# Reading an Interface: A Two-Helix Minibinder on a HEPN-Domain Protein

The target is a bacterial MAE-28990/MAE-18760-like HEPN domain-containing protein, and the binder is a minibinder of 69 residues. Every complex and every outcome here comes from a structure prediction model; no assay has measured any of them.

Target sequence: MIDELSNKFEERFGEISAYLDFLDGIEAVVRSGVPRIGDGNNFVVTTQQQRILYSGVYLQLYNLVEASITSCLDAVSKAAMEAARWTPGDLTNELRREWVKHVARTNIDMGADKRLEEALVLCDHLVAALPVDPFDIDKGGGGNWDDAAIFRIADRIGCRLDISATAKSGVKRKIRNDLGAMALIVHLRNKLAHGNLSFAECGQDDGVQDLRALSNNVAAYLREVVQAFIKYIKEHQYLRPERRPANQANA

Starting design: MSRAEPVRVTRDERARMVEAALGVFATMDRMVHTGRGARYDRLERRFDRLLALIFAPVDADEERRRRAA

This is the structural model for those sequences.
């Protein structure tokens, strides 16, 4: 499972890299201005077509961020419930909150009688020290995963993001609209989704080298985030220190 | 010391704390769209206090088991 996080991240980023390689090829042909002799007709890539293709990088990067963070959070909750090995009492305060919040979310519109019934079930679960059951870490209202949001959710679950100065700088350095790389990706995706920006307008301000630099900076940051979550899970940082396997062996 | 039988007041008190925590969270969730202010912060602190009270007996039972081992 943990190896899968890193492998899936690199696989998804590899697809973005392949897309950028394709755009490099198109940009080189357009820049050369050399007429192409084709079978029957020359095939010309228009400016509008090129801009639409460039905008696709932002959407793919948005997907990479969301998929990577969602996979990391799901891996944490799966580790906490691993093979019925842990009870809610074994969890850190941070994960105890997430476990209780999950119960609250699934019952949020219930009347008082039903809420009390669920409270009794939860209370009995704790008294009997039953294993952690399936739960979801609260991901918020939707995919607005910029670097600040990632930091906040990691902090909320007690996952230390020891991100290098280089990777931080790469996503915080302002590019456009007073926004760093990840905030820009979220901003543009939201404008595209709400119809406040066309695909051609989205792709008009970039060359492929600008898009590749953006992609590399985002990937460098996300790679370190993924490694921080892998370390968190491997070291059982979702458990109270006295319940971690190494501490149990020292009894 | 012998282990006491669960008392009805203790289970009922725990259940009321859990029910209160679920209700506090539901109120906080409904406030997300109106922004976070002093009332939201007070509810968040109450939620965290209720969680601490809910888990205190769990922690005490685990401490007893560790000392007995």
């Amino acid at each position: 499972m943990i190896d899968e996080l890193s492998n899936k991240f690199e696989e998804r980023f590899g697809e973005i890299s392949a897309y950028l390689d394709f755009l490099d090829g198109i940009e080189a042909v357009v820049r050369s201005g050399v007429p192409r002799i084709g079978d029957g007709n020359n095939f010309v890539v228009t400016t509008q077509q090129q801009r639409i293709l460039y905008s696709g990088v932002y959407l793919q990067l948005y997907n990479l961020v969301e998929a990577s963070i969602t996979s990391c959070l799901d891996a944490v909750s799966k580790a906490a419930m691993e093979a019925a090995r842990w009870t809610p009492g074994d969890l850190t305060n941070e994960l105890r909150r997430e476990w209780v919040k999950h119960v609250a979310r699934t019952n949020i519109d219930m009347g008082a009688d039903k809420r009390l019934e669920e409270a009794l079930v939860l209370c009995d679960h704790l008294v009997a020290a039953l294993p952690v059951d399936p739960f979801d870490i609260d991901k918020g209202g939707g995919g607005n995963w910029d670097d600040a949001a990632i930091f906040r959710i990691a902090d909320r679950i007690g996952c230390r993001l020891d991100i290098s100065a280089t990777a931080k700088s790469g996503v915080k350095r302002k590019i456009r609209n007073d926004l760093g790389a990840m905030a820009l990706i979220v901003h543009l995706r939201n404008k595209l989704a709400h119809g406040n920006l066309s695909f051609a307008e989205c792709g008009q301000d970039d060359g492929v080298q600008d898009l590749r630099a953006l992609s590399n900076n985002v990937a460098a940051y996300l790679r370190e985030v993924v490694q921080a979550f892998i370390k968190y899970i491997k070291e059982h940082q979702y458990l109270r220190p006295e319940r971690r396997p190494a501490n149990q062996a020292n009894a | 010391m012998s282990r006491a039988e669960p008392v009805r007041v203790t289970r009922d008190e725990r259940a009321r704390m859990v029910e209160a925590a679920l209700g506090v969270f539901a109120t906080m969730d409904r406030m997300v769209h109106t922004g976070r202010g002093a009332r939201y912060d007070r509810l968040e602190r109450r939620f965290d206090r209720l969680l601490a009270l809910i888990f205190a007996p769990v922690d005490a039972d685990e401490e007893r088991r560790r000392r007995a081992a």

The starting design lays two helices against a largely helical surface of the target. On the binder's helix 1, Val18, Leu22 and Phe25 form a greasy stripe. Val18 meets the target's Ala119 and Leu122, Leu22 reaches Val103, Ala104, Arg115 and Ala119, and Phe25 lies against Lys101, Ala104, Arg105 and Ile108. On helix 2, Phe47, Leu51 and Phe55 do similar work, with Phe55 resting among Pro88, Gly89, Arg96, Trp99 and Leu126.

Charge frames these contacts. The binder's Arg11 pairs with the target's Asp124, Glu19 with Arg115, Asp48 with Arg97, Asp59 with Arg96 and Arg240, and Glu62 with Arg243.

Each design below is compared with the working design, meaning the best one so far. Its changes are kept only if it is predicted to do better.

## 1. Phe25 and Phe55

Is binding to the target enhanced by the variant with glycine in place of Phe25 on helix 1 and leucine in place of Phe55 on helix 2?

No, it is predicted to be essentially unaltered, and the working design stays as it was. Gly25 has no side chain and makes only slight contact with the target's Lys101 and Thr106, while Leu55 keeps Gly89, Arg96 and Leu126 but gives up Pro88 and Trp99. The pose shifts, and the binder's Asp29 gains a salt bridge with Lys101 and a hydrogen bond to Thr106. These new polar contacts may offset the lost packing.

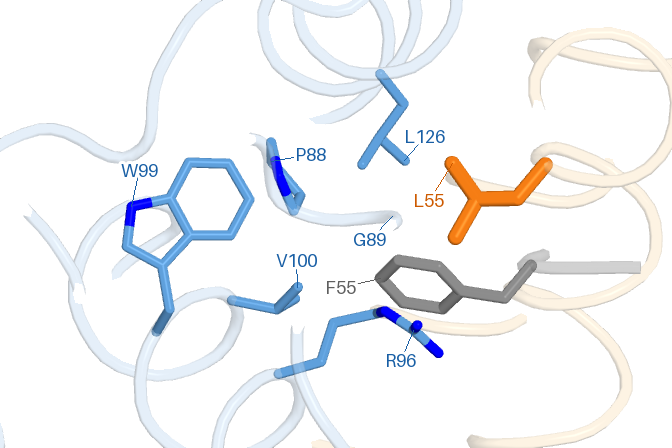
Leucine in place of Phe55, with the old side chain in gray, the new one in orange and target residues Pro88, Gly89, Arg96, Trp99, Val100 and Leu126 in blue. Only one of the repeated predictions is pictured each time, with dashes for its possible hydrogen bonds; the text goes by what most predictions agree on, which may be fewer bonds.

## 2. Arg30 and Asp48

Does placing phenylalanine at Arg30 and glutamate at Asp48 confer improved recognition of the target?

No, recognition is predicted to worsen greatly, so both changes are dropped. In the working design Arg30, on helix 1, has no steady contact with the target, while Asp48, on helix 2, forms a salt bridge with the target's Arg97. The model finds no placement it trusts for the new design, so its contacts cannot be read. Glutamate keeps the negative charge, so loss of charge is not the explanation; whether its extra length or the new exposed aromatic does the harm is left open.

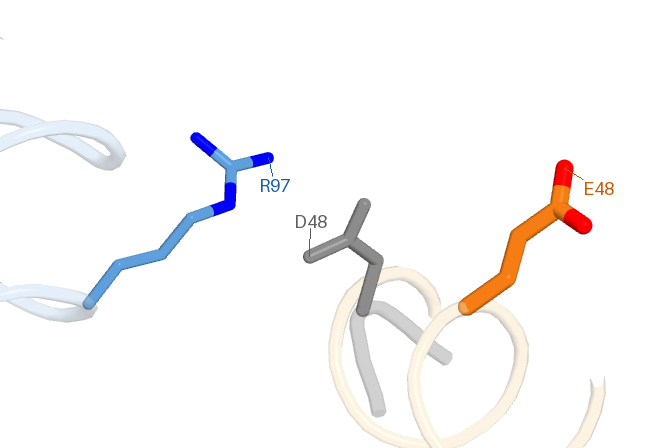
Glutamate in place of Asp48, with the variant laid onto the earlier design's pose and the target's Arg97 drawn.

## 3. Arg14 and Phe55

With tyrosine in place of Arg14 and glycine in place of Phe55, is binding to the target tightened or loosened?

Loosened, and by a large margin, in the model's estimate; the working design is unchanged. Arg14 had rested on the target's Cys123, and Phe55 had filled the space among Pro88, Gly89, Arg96, Trp99 and Leu126. No reliable pose emerges for the new pair. Glycine removes the whole aromatic side chain from helix 2, which probably hurts, although the tyrosine came with it and cannot be cleared on this evidence.

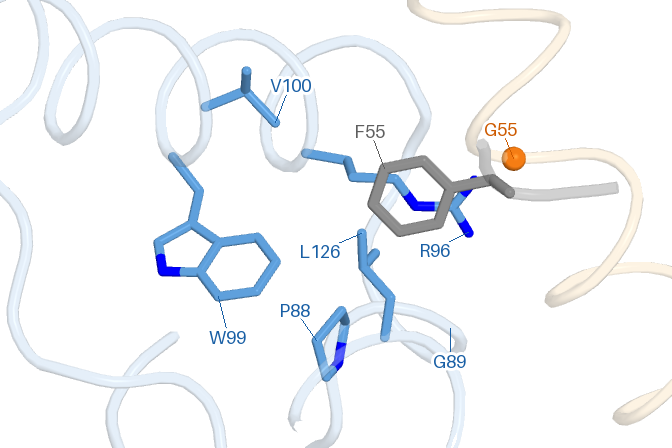
Glycine in place of Phe55, with target residues Pro88, Gly89, Arg96, Trp99, Val100 and Leu126.

## 4. Phe47 and Ile54

Does the pairing of leucine at Phe47 with threonine at Ile54, both on helix 2, strengthen or weaken the complex with the target?

It is predicted to weaken it severely, and neither change is kept. Phe47 had packed against the target's Val100 and Lys101, whereas Ile54 had only grazed Leu126. The model cannot place this design with confidence. Both new side chains are smaller, and threonine is also more polar, so a thinner greasy surface on helix 2 is a reasonable suspicion, but no more than that.

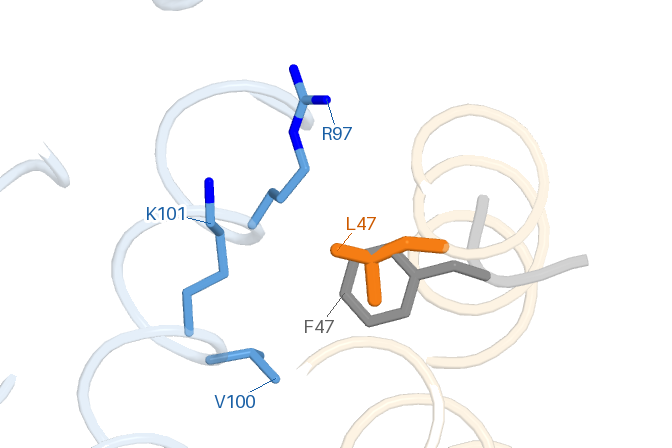
Leucine in place of Phe47, with target residues Arg97, Val100 and Lys101.

## 5. Phe25 and Phe55 again

Predict the consequence of tyrosine in place of Phe25, together with leucine in place of Phe55, for target engagement.

Probably much weaker engagement, so the working design stands. The same leucine was tolerated beside Gly25 in the first design, which makes Tyr25 the likelier source of trouble in this pairing. Phe25 had packed on the target's Lys101, Ala104, Arg105 and Ile108. Tyrosine adds a polar hydroxyl to that ring, which may not be accommodated there, but with no dependable pose the contacts cannot confirm it.

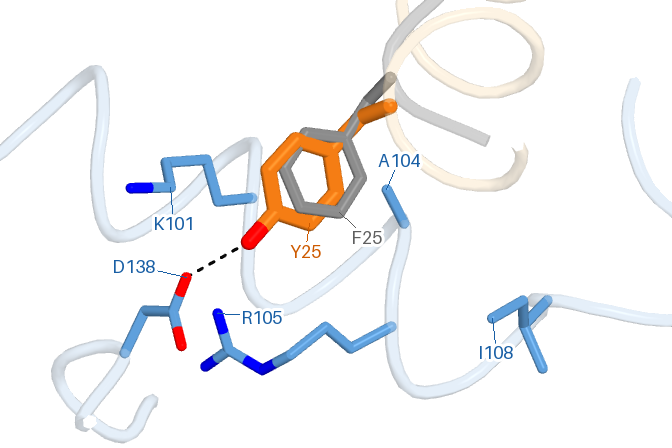
Tyrosine in place of Phe25, with target residues Lys101, Ala104, Arg105, Ile108 and Asp138.

## 6. Arg14 and Asp29

Indicate whether glutamate in place of Arg14 and leucine in place of Asp29, both on helix 1, raise, lower or preserve binding to the target.

They are predicted to lower it drastically, and the working design does not change. Arg14 had packed on the target's Cys123 and Asp29 on Ile108; the model offers no trustworthy pose for their replacements. Cys123 is followed directly by Asp124, so a glutamate at position 14 probably brings negative charge near negative charge. The part played by Leu29 cannot be separated out.

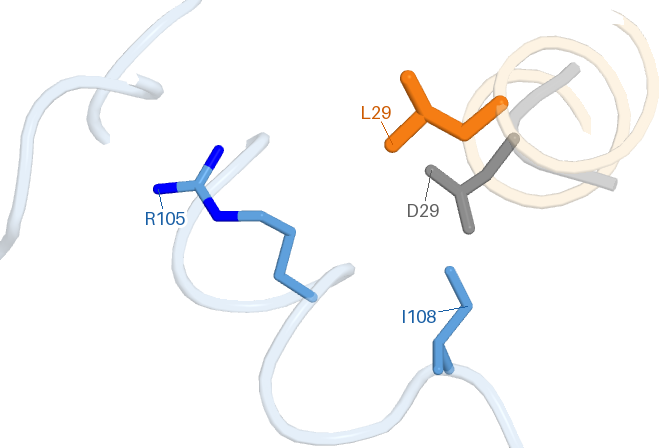
Leucine in place of Asp29, with the variant laid onto the earlier design's pose and target residues Arg105 and Ile108 drawn.

## 7. Glu19 and Phe47

Is binding to the target enhanced by the variant with asparagine in place of Glu19 and isoleucine in place of Phe47?

Yes, plainly enhanced according to the prediction, and both changes are carried forward into a new working design. Glu19, on helix 1, had a salt bridge with the target's Arg115; Asn19 has a hydrogen bond to it instead and still packs on Leu116. On helix 2, Ile47 leaves Val100 and Lys101 for Arg97. The binder's Phe25 meanwhile gains Arg97 and Val100 and loses Arg105. A smaller side chain at 47 may give Phe25 room to do so, but the two changes came together and neither can claim the gain.

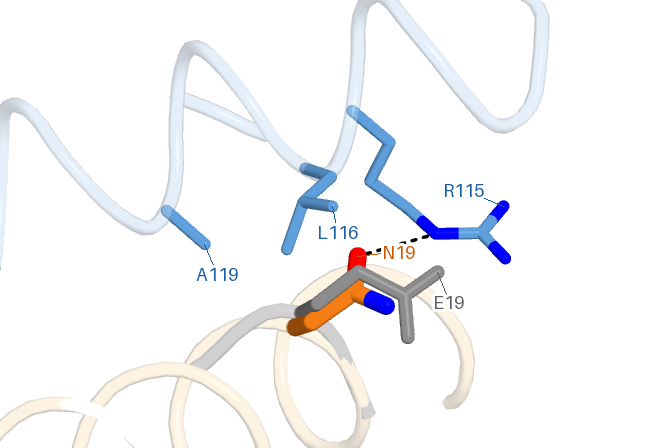
Asparagine in place of Glu19, with target residues Arg115, Leu116 and Ala119.

## 8. Ala26 and Phe55

Does aspartate in place of Ala26, combined with tryptophan in place of Phe55, confer improved recognition of the target?

No; recognition is predicted to be unaffected, and the working design remains. Ala26, on helix 1, had only brushed the target's Ala104 and Ile108, and Asp26 only brushes Arg115. Trp55 touches the same residues as Phe55 did: Pro88, Gly89, Arg96 and Leu126. The pose differs, yet one large aromatic appears able to stand in for another here.

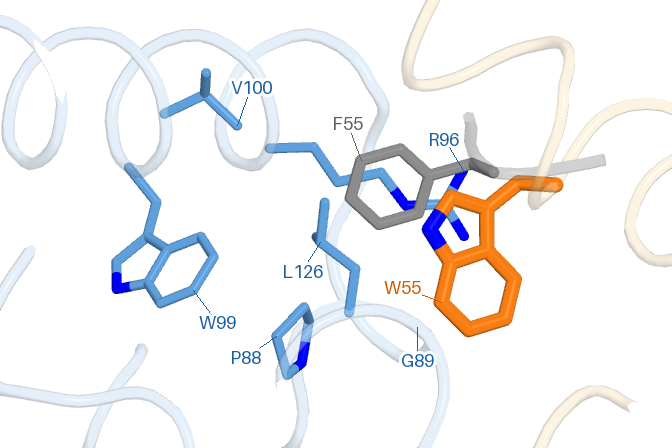
Tryptophan in place of Phe55, with target residues Pro88, Gly89, Arg96, Trp99, Val100 and Leu126.

## 9. Arg11 and Val18

With histidine in place of Arg11 and tyrosine in place of Val18, is binding to the target tightened or loosened?

Loosened, and heavily, by the model's reckoning; neither change is kept. Tyr18 holds every contact Val18 had, namely the target's Ala119, Leu122 and Cys123, and adds Val100 and Leu126. His11, however, swaps the salt bridge with Asp124 for packing on Cys123. The lost charge pair may matter, but more contacts at position 18 clearly do not guarantee a better design.

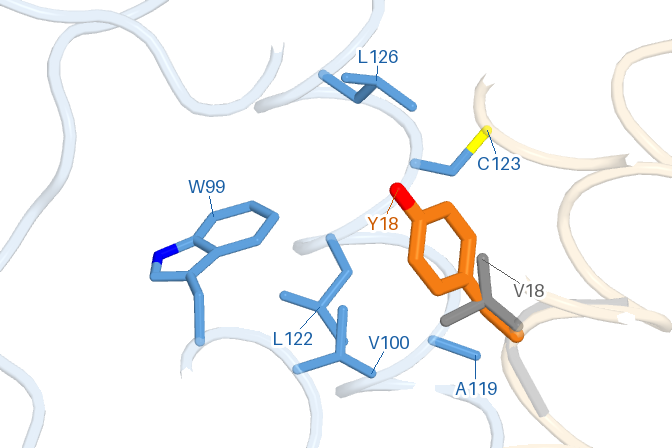
Tyrosine in place of Val18, with target residues Trp99, Val100, Ala119, Leu122, Cys123 and Leu126.

## 10. Phe25 and Phe55 once more

Does tryptophan in place of Phe25, alongside asparagine in place of Phe55, strengthen or weaken the complex with the target?

It is predicted to weaken it greatly, leaving the working design in place. There Phe25 packs on the target's Arg97, Val100, Lys101 and Ala104, and Phe55 on Pro88, Gly89, Arg96 and Leu126. No credible pose is found for the new design. Asparagine puts a small polar group where an aromatic ring had been, a likely cost, while the bulkier Trp25 may add its own.

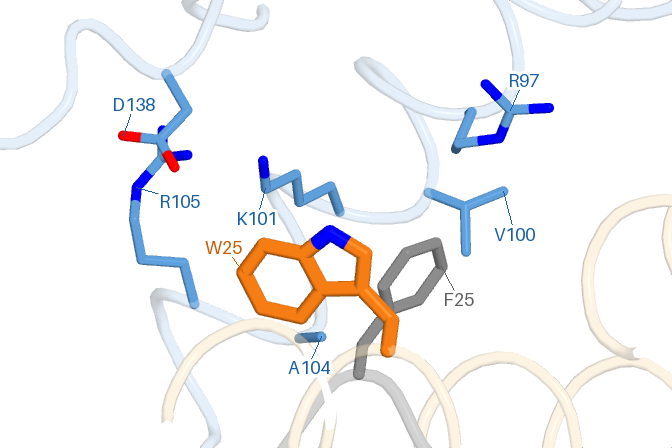
Tryptophan in place of Phe25, with target residues Arg97, Val100, Lys101, Ala104, Arg105 and Asp138.

## 11. Ile54 and Glu62

Predict the consequence of phenylalanine in place of Ile54 and histidine in place of Glu62, both on helix 2, for target engagement.

Probably stronger engagement, by a plain margin, so both changes join the working design. Ile54 had just touched the target's Leu126, whereas Phe54 packs on Val100, Leu122, Cys123 and Leu126. His62 gives up a salt bridge with Arg243 and makes only slight contact with Gly89 and Asp90. The pose shifts: the binder's Val7 and Val9 now pack on Val127, Val7 adds a backbone-to-backbone hydrogen bond there, and Arg14 replaces Arg11 as the partner of Asp124. The larger greasy contact at 54 plausibly helps, though the histidine was not tested apart from it.

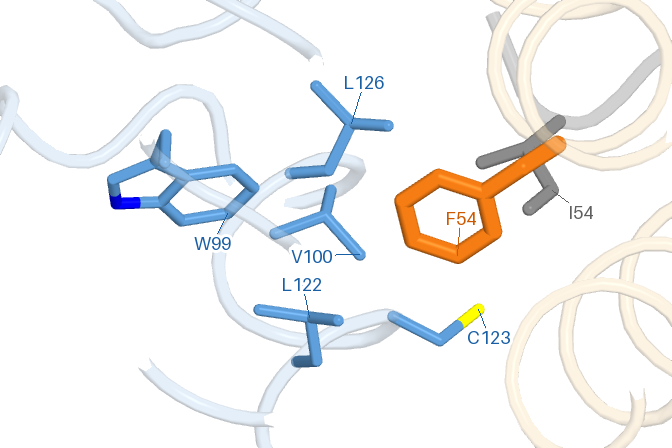
Phenylalanine in place of Ile54, with target residues Trp99, Val100, Leu122, Cys123 and Leu126.

## 12. Ile47 and Phe55

Indicate whether phenylalanine in place of Ile47 and tryptophan in place of Phe55 raise, lower or preserve binding to the target.

They are predicted to lower it sharply, and the working design keeps Ile47 and Phe55. In the shifted pose Ile47 has no steady target contact; Phe47 packs on the target's Arg97 and Lys101. Trp55 keeps Arg96 and Leu126 and gains Pro88, but loses Trp99 and Val100. The pose moves again, restoring the Arg11 salt bridge with Asp124 and costing Val7 and Val9 their hold on Val127. Losing that anchor fits the decline.

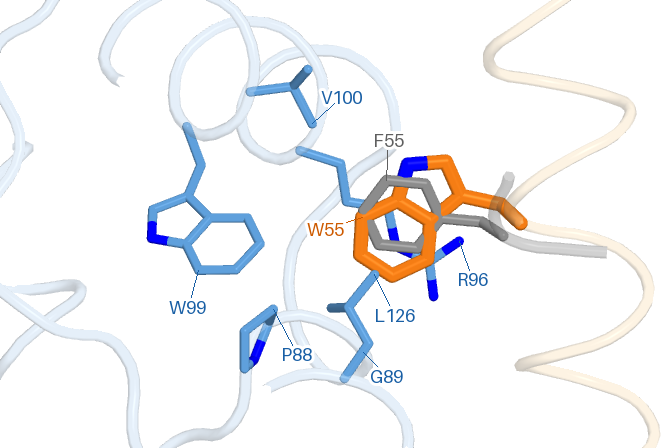
Tryptophan in place of Phe55, with target residues Pro88, Gly89, Arg96, Trp99, Val100 and Leu126.

## 13. Arg14 and Pro57

Is binding to the target enhanced by the variant with tyrosine in place of Arg14 and alanine in place of Pro57?

No, essentially unaltered in the prediction, and the working design is retained. Arg14 forms a salt bridge with the target's Asp124; Tyr14 makes a hydrogen bond to it and packs on Leu120, Cys123 and Val127. The packing probably makes up for the lost charge pair. Position 57, on helix 2, has no steady target contact before or after.

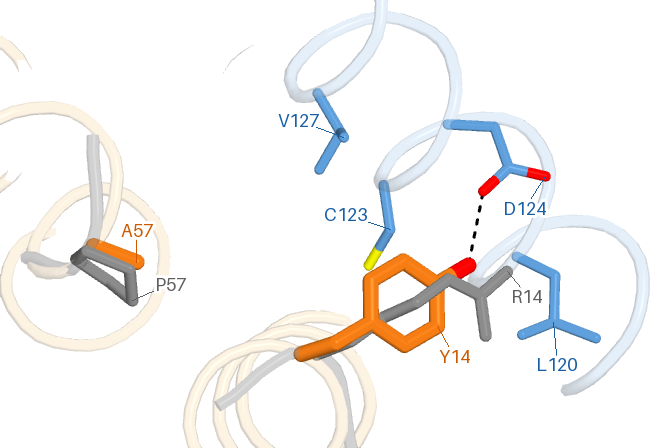
Tyrosine in place of Arg14 and alanine in place of Pro57, with target residues Leu120, Cys123, Asp124 and Val127.

## 14. Ala21 and Phe25

Does leucine in place of Ala21, with valine in place of Phe25, confer improved recognition of the target?

No, recognition is predicted to worsen greatly, and both changes are set aside. In the working design Phe25 sits among seven target residues: Val103, Ala104, Asn107, Arg115, Glu118, Ala119 and Leu122. Val25 keeps only Ala104 and adds Lys101, while Leu21 trades Ala119 for Val100. The pose shifts and the Val127 contacts of Val7 and Val9 vanish. Valine is probably too small to fill the ring's place, though Leu21 may share the blame.

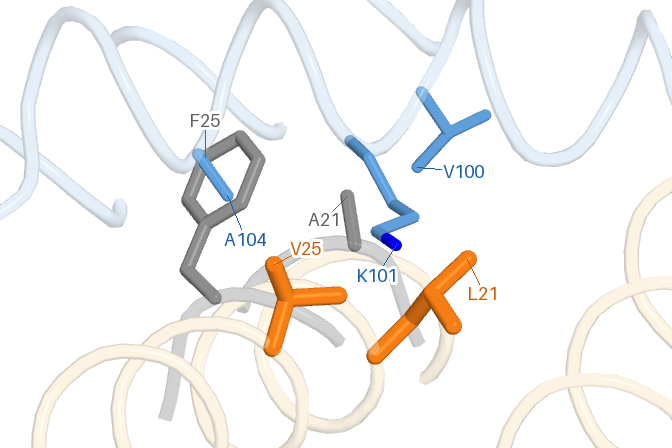
Valine in place of Phe25 and leucine in place of Ala21, with the old binder laid onto the new pose and target residues Val100, Lys101 and Ala104 drawn.

## 15. Arg14 and Phe55

With tyrosine in place of Arg14 and tryptophan in place of Phe55, is binding to the target tightened or loosened?

Seemingly neither, as far as the model can tell, so the working design carries on. Tyr14 again makes a hydrogen bond to the target's Asp124 and packs on Leu120, Cys123 and Val127. Trp55 keeps all the contacts of Phe55, with Arg96, Trp99, Val100 and Leu126, and adds Pro88. Elsewhere Val9 loses Val127, which may cancel the small gains.

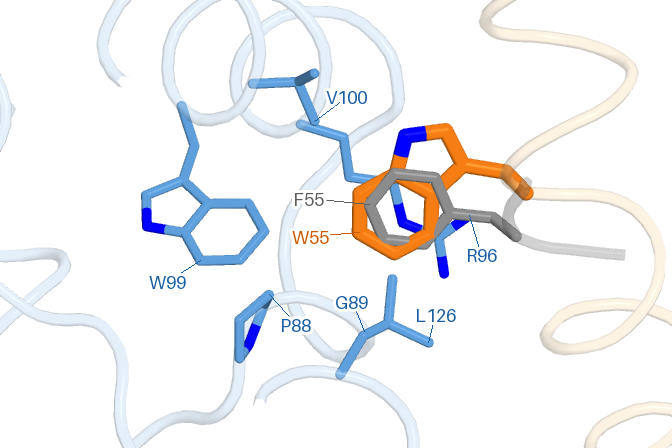
Tryptophan in place of Phe55, with target residues Pro88, Gly89, Arg96, Trp99, Val100 and Leu126.

## 16. Arg14 and Ala26

Does tyrosine in place of Arg14, joined by aspartate in place of Ala26, strengthen or weaken the complex with the target?

It is predicted to weaken it, plainly though not drastically, and the working design stays. Tyr14 makes the same contacts as in the two other designs that carried it in this pose, both of which held level, so suspicion falls on Asp26. Yet Asp26 gains a salt bridge with the target's Arg115. The likely cost lies elsewhere: Leu51 and Phe54 both lose their packing on Val100, and Met17 loses Val127.

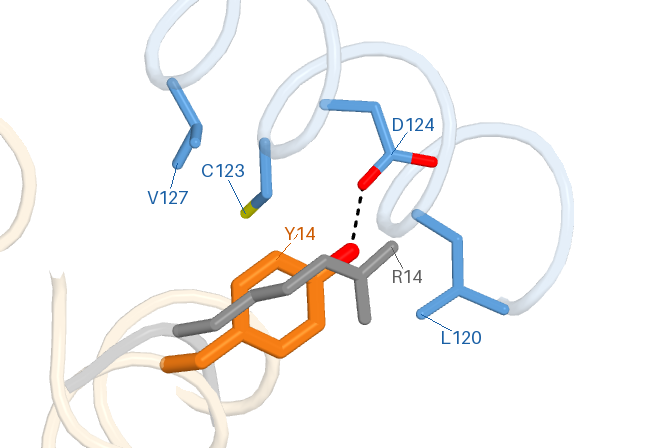
Tyrosine in place of Arg14, with target residues Leu120, Cys123, Asp124 and Val127.

## 17. Val18 and Asp59

Predict the consequence of methionine in place of Val18 and glutamate in place of Asp59 for target engagement.

Probably much weaker engagement, so neither change is adopted. Val18 packs on the target's Leu120 and Cys123; Met18 moves to Val100, Ala119 and Leu122. Glu59 keeps the salt bridge with Arg96 and adds one with Arg240, so lost charge pairing at 59 does not explain the result. The pose shifts and Val7 and Val9 again lose Val127, which may be the real cost, whichever change sets it off.

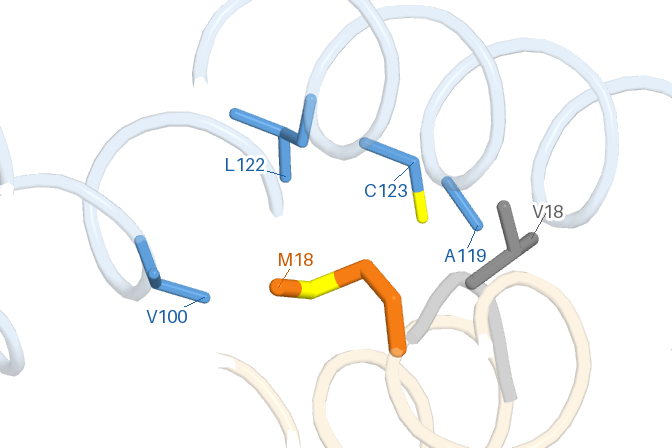
Methionine in place of Val18, with the old binder laid onto the new pose and target residues Val100, Ala119, Leu122 and Cys123 drawn.

## The best design

The best design overall is the working design that emerged from the eleventh comparison. It carries asparagine at 19, isoleucine at 47, phenylalanine at 54 and histidine at 62, and is predicted to bind far better than the starting design.

Best design: MSRAEPVRVTRDERARMVNAALGVFATMDRMVHTGRGARYDRLERRIDRLLALFFAPVDADHERRRRAA

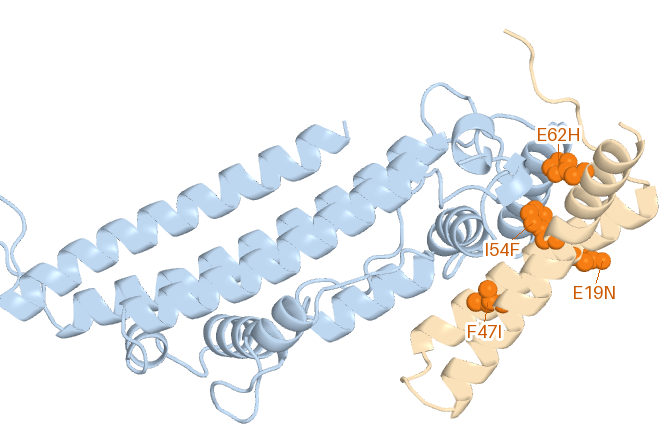
The whole complex, with the target in pale blue, the binder in pale orange and the side chains that differ from the start shown as orange spheres.

## What this target wants from a binder

The predictions favor a greasy core framed by charge. On helix 1, position 25 favors phenylalanine in the final pose, where it packs deepest. Tyrosine, tryptophan and valine appear only in designs that fail badly, though always with a second change, and glycine held level only in the original pose. Valine is the safest choice at 18, since tyrosine and methionine there both accompany large losses.

On helix 2, position 55 favors a large aromatic: tryptophan matches phenylalanine in two of its three pairings. Leucine gives mixed results, and glycine and asparagine occur only in poor designs. Phenylalanine at 54 and isoleucine at 47 belong to the improved designs, and returning phenylalanine to 47 coincides with a sharp loss.

The target's arginines, 96, 97 and 115, suit acidic or hydrogen-bonding partners, here Asp59, Asp48, Asp29 and Asn19. Lengthening Asp48 or Asp59 to glutamate is unpromising but never tested alone. Near the target's Asp124, position 14 accepts arginine or, in the later pose, tyrosine; glutamate is best avoided.

Finally, the predictions favor protecting the contacts of Val7 and Val9 with Val127. Each change that costs the binder both of them comes with a large decline, even when new contacts or salt bridges form elsewhere. A new contact is worth having only if the rest of the pose survives it.